# Residue replacements in a minibinder against a bacterial lipoprotein

Target, a bacterial lipoprotein: MSTRPPHLFPYHGIRIMNQEEYNQLDYNYAHCAGTNCPKANQCLRHTAYTLLHTNTREYFTVTNPQVITGRQPCPAYDADRKERFAWGISHIYDNVRAADLHRVKQEVMSCFSTSLYYHIKQQRRAITEKEQSCIRSAITDMGYDGNLIEFDRYEEQYPTLMRIARQK

Starting binder: MKYKGIELSPSQEEMLEAILPVVTGGLNGYSPEQQRELRESAEERIEAAGLDPFELDDFMDDFFDELVEVAKEIANQ

Predicted structure:
């Protein structure tokens, strides 16, 4: 009888898109077979492609194979990795003196368009890691410790899934 | 001015007029720097009218979605 290990399944499920997350992908999200691609197992487009055999989409979008050939760098590469988004800015000014509040708010608002700032304030749009860094830098530039601020909550998610409710 | 059956106070009407260029600039894809200039101009206008710029912040917080609709109606977008 075989002495093979009893478990050959992946155990990095947090880093592997599940069926529920796949179902949230935009129908226009381009899938890629990853043929001859050295980064196929790191690309979310390839992960999506591998989930097709367990999904009943009537049709799906694919990358153009005449352009996306596996050569590096790939212009369509989308890392199969979640980002730590933040939600809500109701406490970022908590340590700011009242006399400084308007100036600090204006500096933070300059990280965004006006509508994006208010959607973030209303928790209608998540805050990317880059945007979190801009807020921390704006507060630091105004003489406060930007590393001490806290956003209201955090969420690990694929960036492509966080843009579903974009408003503009 | 009356919006969605809500009568605006005179101070809210002044805040609406001051902030419309900011909202319109956002709809027209102005850069963050351009929008900052418009916000600073709106605050100067509010201060000149004897109002507190912090009330403008509260007005925006409370009515942003409605302000976007007003801006679209006025601009005929």
């Amino acid at each position: 009888m075989s002495t093979r290990p009893p478990h050959l399944f992946p155990y990095h499920g947090i880093r592997i898109m599940n069926q529920e997350e796949y179902n949230q992908l935009d129908y226009n999200y381009a899938h890629c077979a990853g043929t001859n691609c050295p980064k196929a197992n790191q690309c979310l487009r390839h992960t999506a492609y591998t989930l097709l055999h367990t999904n009943t989409r009537e049709y799906f979008t694919v990358t153009n194979p005449q352009v996306i050939t596996g050569r590096q760098p790939c212009p369509a590469y989308d890392a199969d990795r979640k980002e730590r988004f933040a939600w809500g800015i109701s406490h970022i000014y908590d340590n700011v003196r009242a006399a400084d509040l308007h100036r600090v708010k204006q500096e933070v608002m300059s990280c965004f368009s006006t509508s994006l700032y208010y959607h973030i304030k209303q928790q209608r749009r998540a805050i990317t890691e880059k945007e979190q860094s801009c807020i921390r830098s704006a507060i630091t530039d105004m003489g406060y410790d930007g590393n001490l601020i806290e956003f209201d909550r955090y969420e690990e998610q694929y960036p492509t899934l966080m843009r579903i409710a974009r408003q503009k | 001015m009356k919006y969605k059956g809500i009568e605006l106070s005179p101070s809210q009407e002044e805040m609406l007029e001051a902030i419309l260029p900011v909202v319109t600039g956002g709809l027209n894809g102005y850069s963050p720097e351009q929008q900052r200039e418009l916000r600073e101009s709106a605050e100067e206008r509010i201060e000149a009218a004897g109002l507190d710029p912090f009330e403008l912040d509260d007005f925006m917080d409370d009515f942003f979605d409605e302000l976007v609709e007003v801006a679209k109606e006025i601009a005929n977008q």

All structures here are computed models, and all binding outcomes are predictions drawn from them, not measurements.

## R39I

Problem: Binder Arg39, in helix 2, has no assignable contacts because the starting complex is not reliably modelled. Would R39I give a better predicted binder?

Solution: No, a worse one is predicted. Its placement is also uncertain, leaving the loss unexplained.

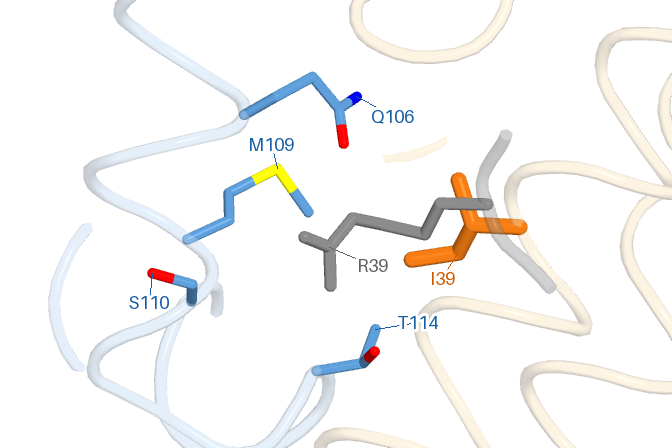
R39I (old side chain gray, new orange) with target Gln106, Met109 and Thr114 (blue). Dashes in these pictures mark polar contacts in a single prediction; the discussion ignores those that don't recur across predictions.

## Q35M/R36A

Problem: Binder Gln35 and Arg36, in helix 2, likewise lack defined partners. Is Q35M/R36A expected to bind less well than the parent sequence, the best design so far?

Solution: Yes, weaker binding is predicted. No dependable complex emerges to show why.

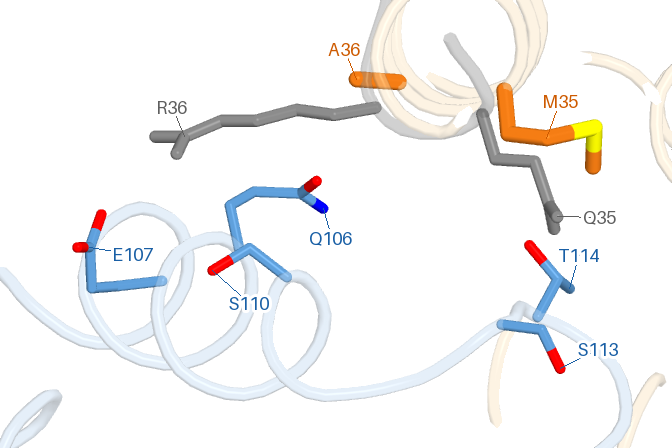
Q35M/R36A with target Gln106, Glu107, Ser113 and Thr114.

## D65E

Problem: Binder Asp65 sits in helix 3, its contacts unknown. Where does D65E stand relative to the parent sequence?

Solution: Behind it in predicted binding. The longer side chain keeps its charge, but the docking is too uncertain to suggest a cause.

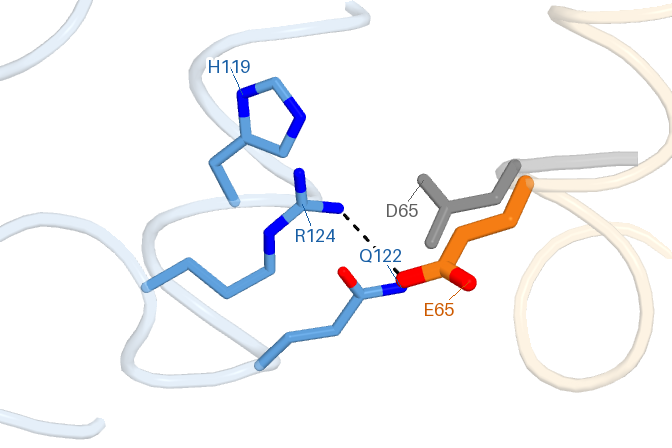
D65E with target His119, Gln122 and Arg124.

## E43H

Problem: Binder Glu43, in helix 2, has no established partner. Would ordering E43H be expected to give a better binder?

Solution: No, an equivalent one is predicted. His43 rests against target His102 without evident benefit, and the parent sequence stays.

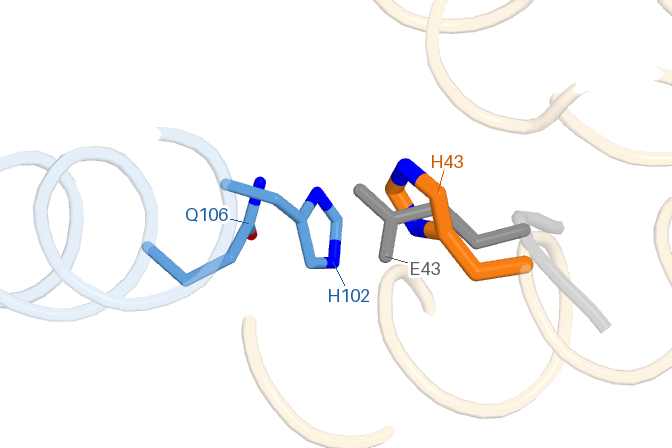
E43H with target His102 and Gln106.

## F64L

Problem: Binder Phe64, in helix 3, has no reliable contacts. Is weaker binding predicted for F64L?

Solution: No, far better binding is predicted. The binder now docks convincingly, with Leu64 against target Ser115, Tyr118 and His119. Leucine probably fits where a rigid ring is too bulky. This mutant becomes the parent sequence.

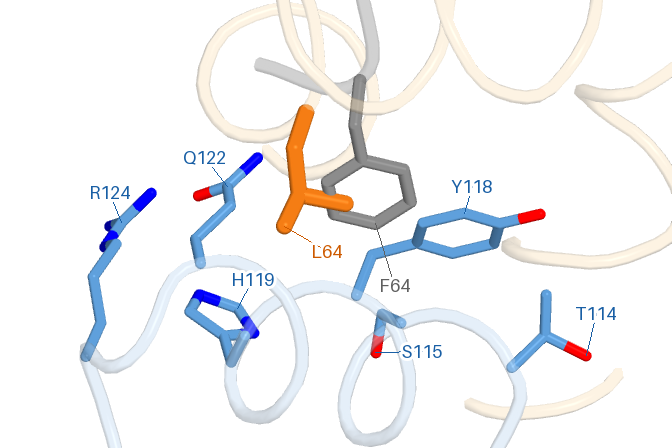
F64L with target Ser115, Tyr118 and His119.

## E43Y/D57W

Problem: Binder Glu43 hydrogen-bonds to target His102 and Gln106. Binder Asp57, in helix 3, forms a salt bridge with target Lys105 and a hydrogen bond to Tyr118. Where does E43Y/D57W stand?

Solution: Far behind the parent sequence in predicted binding, with no settled placement. Losing the salt bridge may matter, but this mutant alone cannot separate the replacements.

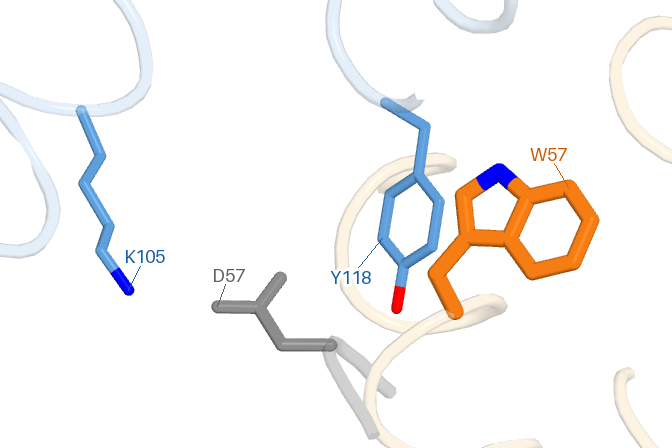
D57W with target Lys105 and Tyr118.

## Q35V/D61N

Problem: Binder Gln35 touches target Ser113 and hydrogen-bonds to Thr114. Binder Asp61, in helix 3, pairs with target Lys121 and bonds through its backbone to Gln122. Is Q35V/D61N expected to make a better binder?

Solution: No, a far worse one is predicted, and docking becomes unreliable. Valine's side chain cannot hydrogen-bond and asparagine lacks charge, so either could be responsible.

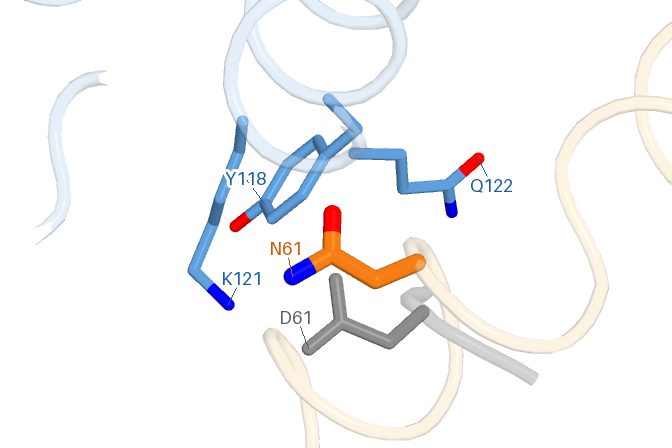
D61N, overlaid on the parent sequence's pose, with target Tyr118, Lys121 and Gln122.

## R39Y

Problem: Binder Arg39 hydrogen-bonds to target Gln106 and Thr114 and lies against Met109. Is R39Y expected to bind less well?

Solution: Yes, weaker binding is predicted. Tyr39 still meets target Met109 and Thr114 but bonds to Lys105 and Tyr118 instead. Binder Asp57 gains a salt bridge to target Lys121, while binder Pro32 and Leu64 lose some packing. The new bonds apparently cannot replace arginine's network.

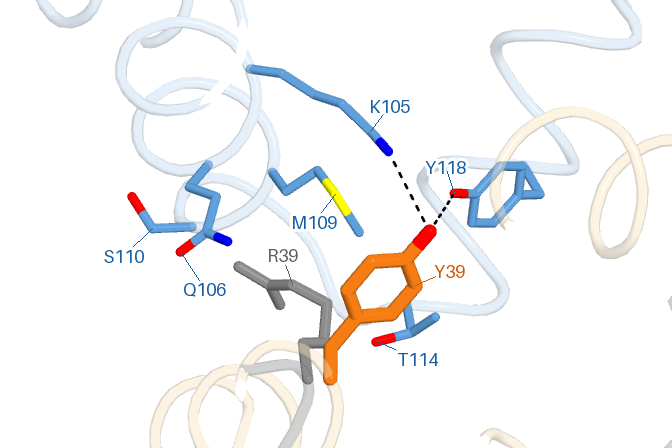
R39Y with target Lys105, Gln106, Met109, Thr114 and Tyr118.

## L64H

Problem: Binder Leu64 nestles against target Ser115, Tyr118 and His119. Where does L64H stand against the parent sequence?

Solution: Far behind in predicted binding, without a trustworthy complex. A polar ring probably suits this patch poorly in both shape and chemistry.

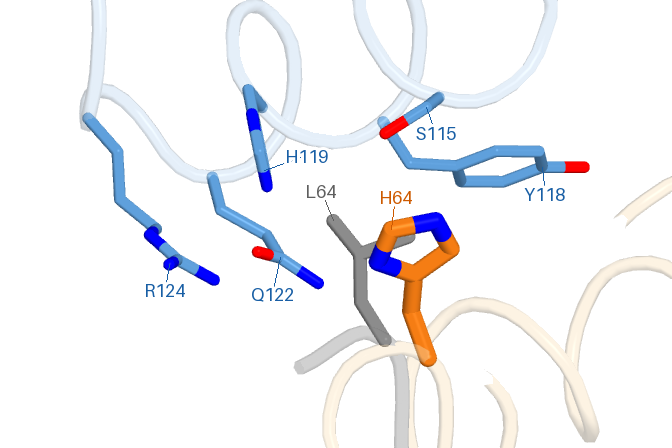
L64H with target Ser115, Tyr118 and His119.

## D65F

Problem: Binder Asp65 forms a salt bridge with target Arg124. Would D65F be expected to give a better binder?

Solution: No, a worse one is predicted. Phe65 only grazes target Arg124, and the charge pair is gone. Since glutamate also fell behind earlier, aspartate's short reach may matter alongside its charge.

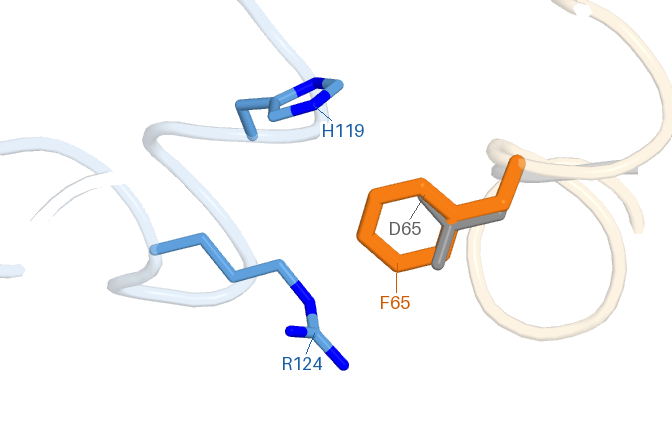
D65F with target His119 and Arg124.

## R36K/E66K

Problem: Binder Arg36 lies against target Gln106 and pairs with Glu107. Binder Glu66, in helix 3, makes no lasting target contact. Is R36K/E66K expected to weaken binding?

Solution: Yes, much weaker binding is predicted, with no clear docking. Lysine may not reproduce arginine's geometry, or the charge reversal at 66 may disfavor this largely basic site.

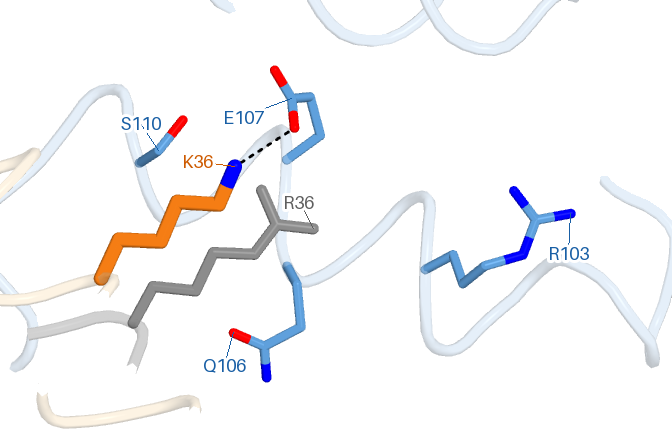
R36K with target Arg103, Gln106 and Glu107.

## R36Y

Problem: Here only binder Arg36, the partner of target Gln106 and Glu107, changes. Where does R36Y stand?

Solution: Far behind the parent sequence in predicted binding. Tyr36 still touches target Gln106 but loses the salt bridge, probably the main cost. Binder Pro32 also leaves target Ser110, and binder Arg39 shifts a hydrogen bond from target Thr114 to Ser110.

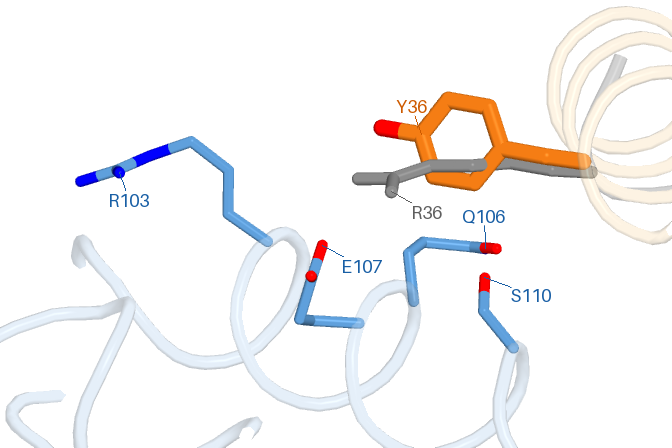
R36Y with target Gln106, Glu107 and Ser110.

## L64S

Problem: Binder Leu64 contacts target Ser115, Tyr118 and His119. Would ordering L64S be expected to yield a better binder?

Solution: No, a far worse one is predicted, and its position is unresolved. Serine is probably too small and polar to cover the target's rings.

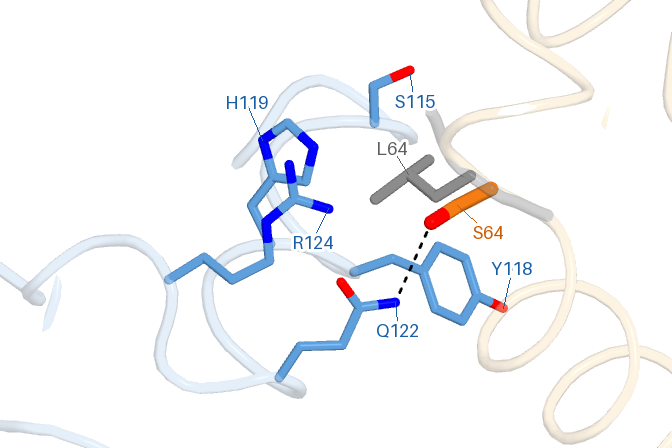
L64S with target Ser115, Tyr118 and His119.

## E43Y

Problem: Binder Glu43 hydrogen-bonds to target His102 and Gln106. Is weaker binding predicted for E43Y alone?

Solution: No, better binding is expected. Tyr43 lies against both residues and keeps a hydrogen bond to target Gln106, so added packing likely helps. This points to D57W as the liability in E43Y/D57W. E43Y joins the parent sequence.

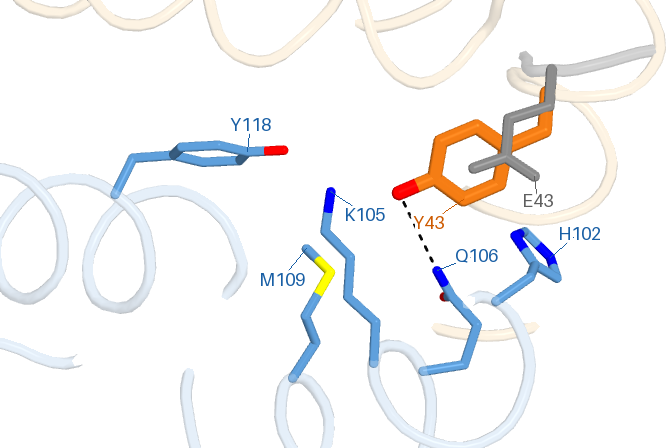
E43Y with target His102 and Gln106.

## L56M

Problem: Binder Leu56, in helix 3, has no persistent target contact. Where does L56M stand?

Solution: Level with the parent sequence in predicted binding. Met56 does not engage the target either, which may explain the tie, and it is not kept.

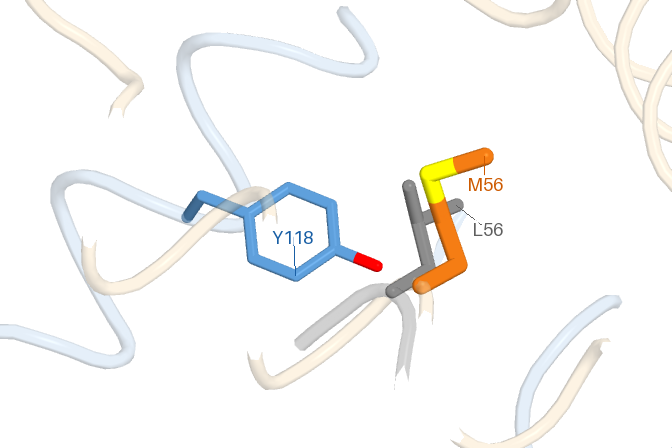
L56M with target Tyr118.

## E40K/Y43E

Problem: Binder Glu40, in helix 2, hydrogen-bonds to target His102, while binder Tyr43 covers target His102 and Gln106. Is E40K/Y43E expected to give a better binder?

Solution: No, a worse one is predicted. Lys40 finds no regular partner, and Glu43 bonds to both target residues but loses the packing against Gln106. Undoing E43Y probably contributes; the effect of E40K is not isolated.

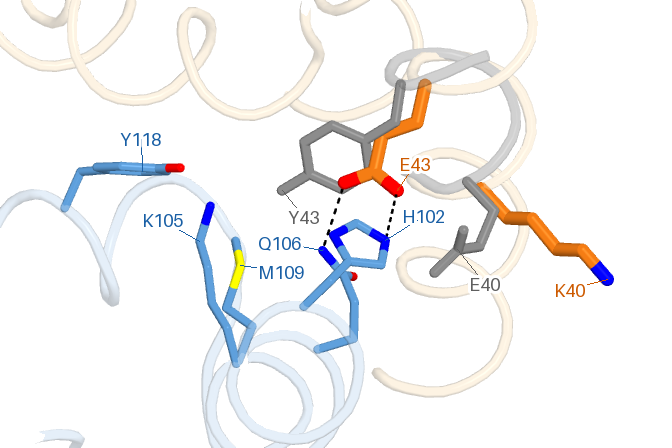
E40K/Y43E with target His102 and Gln106.

## R39W

Problem: Binder Arg39 bonds to the side chain and backbone of target Gln106 and touches Met109. Would R39W be expected to bind less well?

Solution: Yes, far weaker binding is predicted. Trp39 presses against target Gln106, Met109 and Tyr118 without those bonds. Other binder residues gain contacts with target Lys105 and Tyr118, but binder Val22 and Gln35 lose theirs with target Thr114. As with tyrosine, a ring seems a poor substitute for arginine's flexible hydrogen bonding.

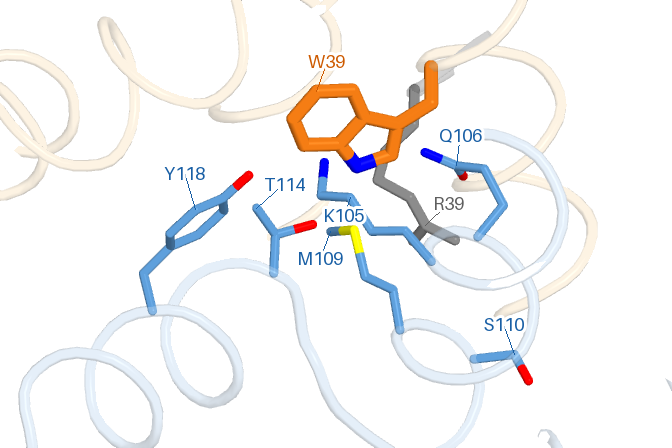
R39W with target Gln106, Met109, Thr114 and Tyr118.

## Q35E/L67V

Problem: Binder Gln35 hydrogen-bonds to the backbone of target Thr114. Binder Leu67, in helix 3, has no consistent target contact. Where does Q35E/L67V stand?

Solution: Ahead of the parent sequence in predicted binding, so both replacements are kept. Glu35 retains that bond, adds one to the threonine's side chain and touches target Ser113. Val67 stays off the interface, while binder Leu64 trades target Ser115 for Gln122. Glutamate may accept hydrogen bonds more firmly, but Gln35 made the same contacts in an earlier parent sequence, and neither replacement can be credited alone.

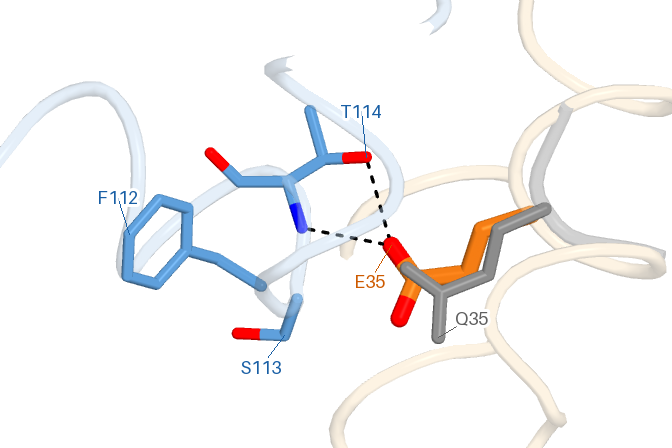
Q35E with target Phe112, Ser113 and Thr114.

## What this target wants from a binder

The best design carries Q35E/E43Y/F64L/L67V and is predicted to bind far better than the start.

Final binder: MKYKGIELSPSQEEMLEAILPVVTGGLNGYSPEQERELRESAYERIEAAGLDPFELDDFMDDFLDEVVEVAKEIANQ

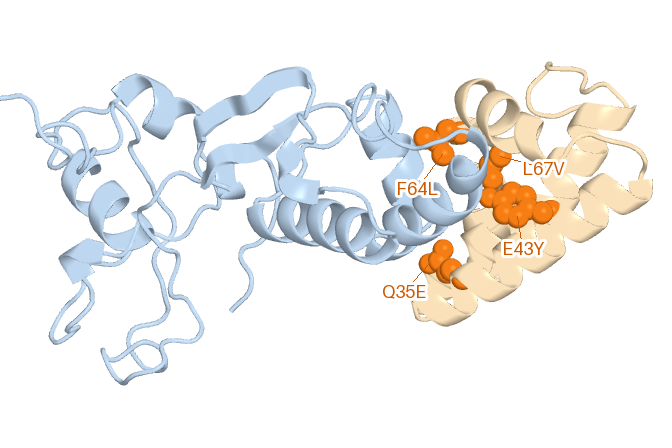
The final complex, target pale blue and binder pale orange, with side chains that differ from the start as orange spheres.

On binder helix 3, the predictions favor a medium-sized aliphatic side chain at 64: leucine, against target Tyr118 and His119. Around it they favor short acids, with binder Asp57, Asp61 and Asp65 pairing with target Lys105, Lys121 and Arg124, respectively.

On binder helix 2, they favor Arg36 for target Glu107, Arg39 for hydrogen bonds to target Gln106 and Thr114, and Tyr43 against target His102 and Gln106. Position 35 appears to suit a hydrogen-bond acceptor facing target Thr114, though it changed only alongside other positions.

The predictions argue against rings or a small polar residue at 64, aromatic substitutes for either arginine, and replacements that give up the salt bridges.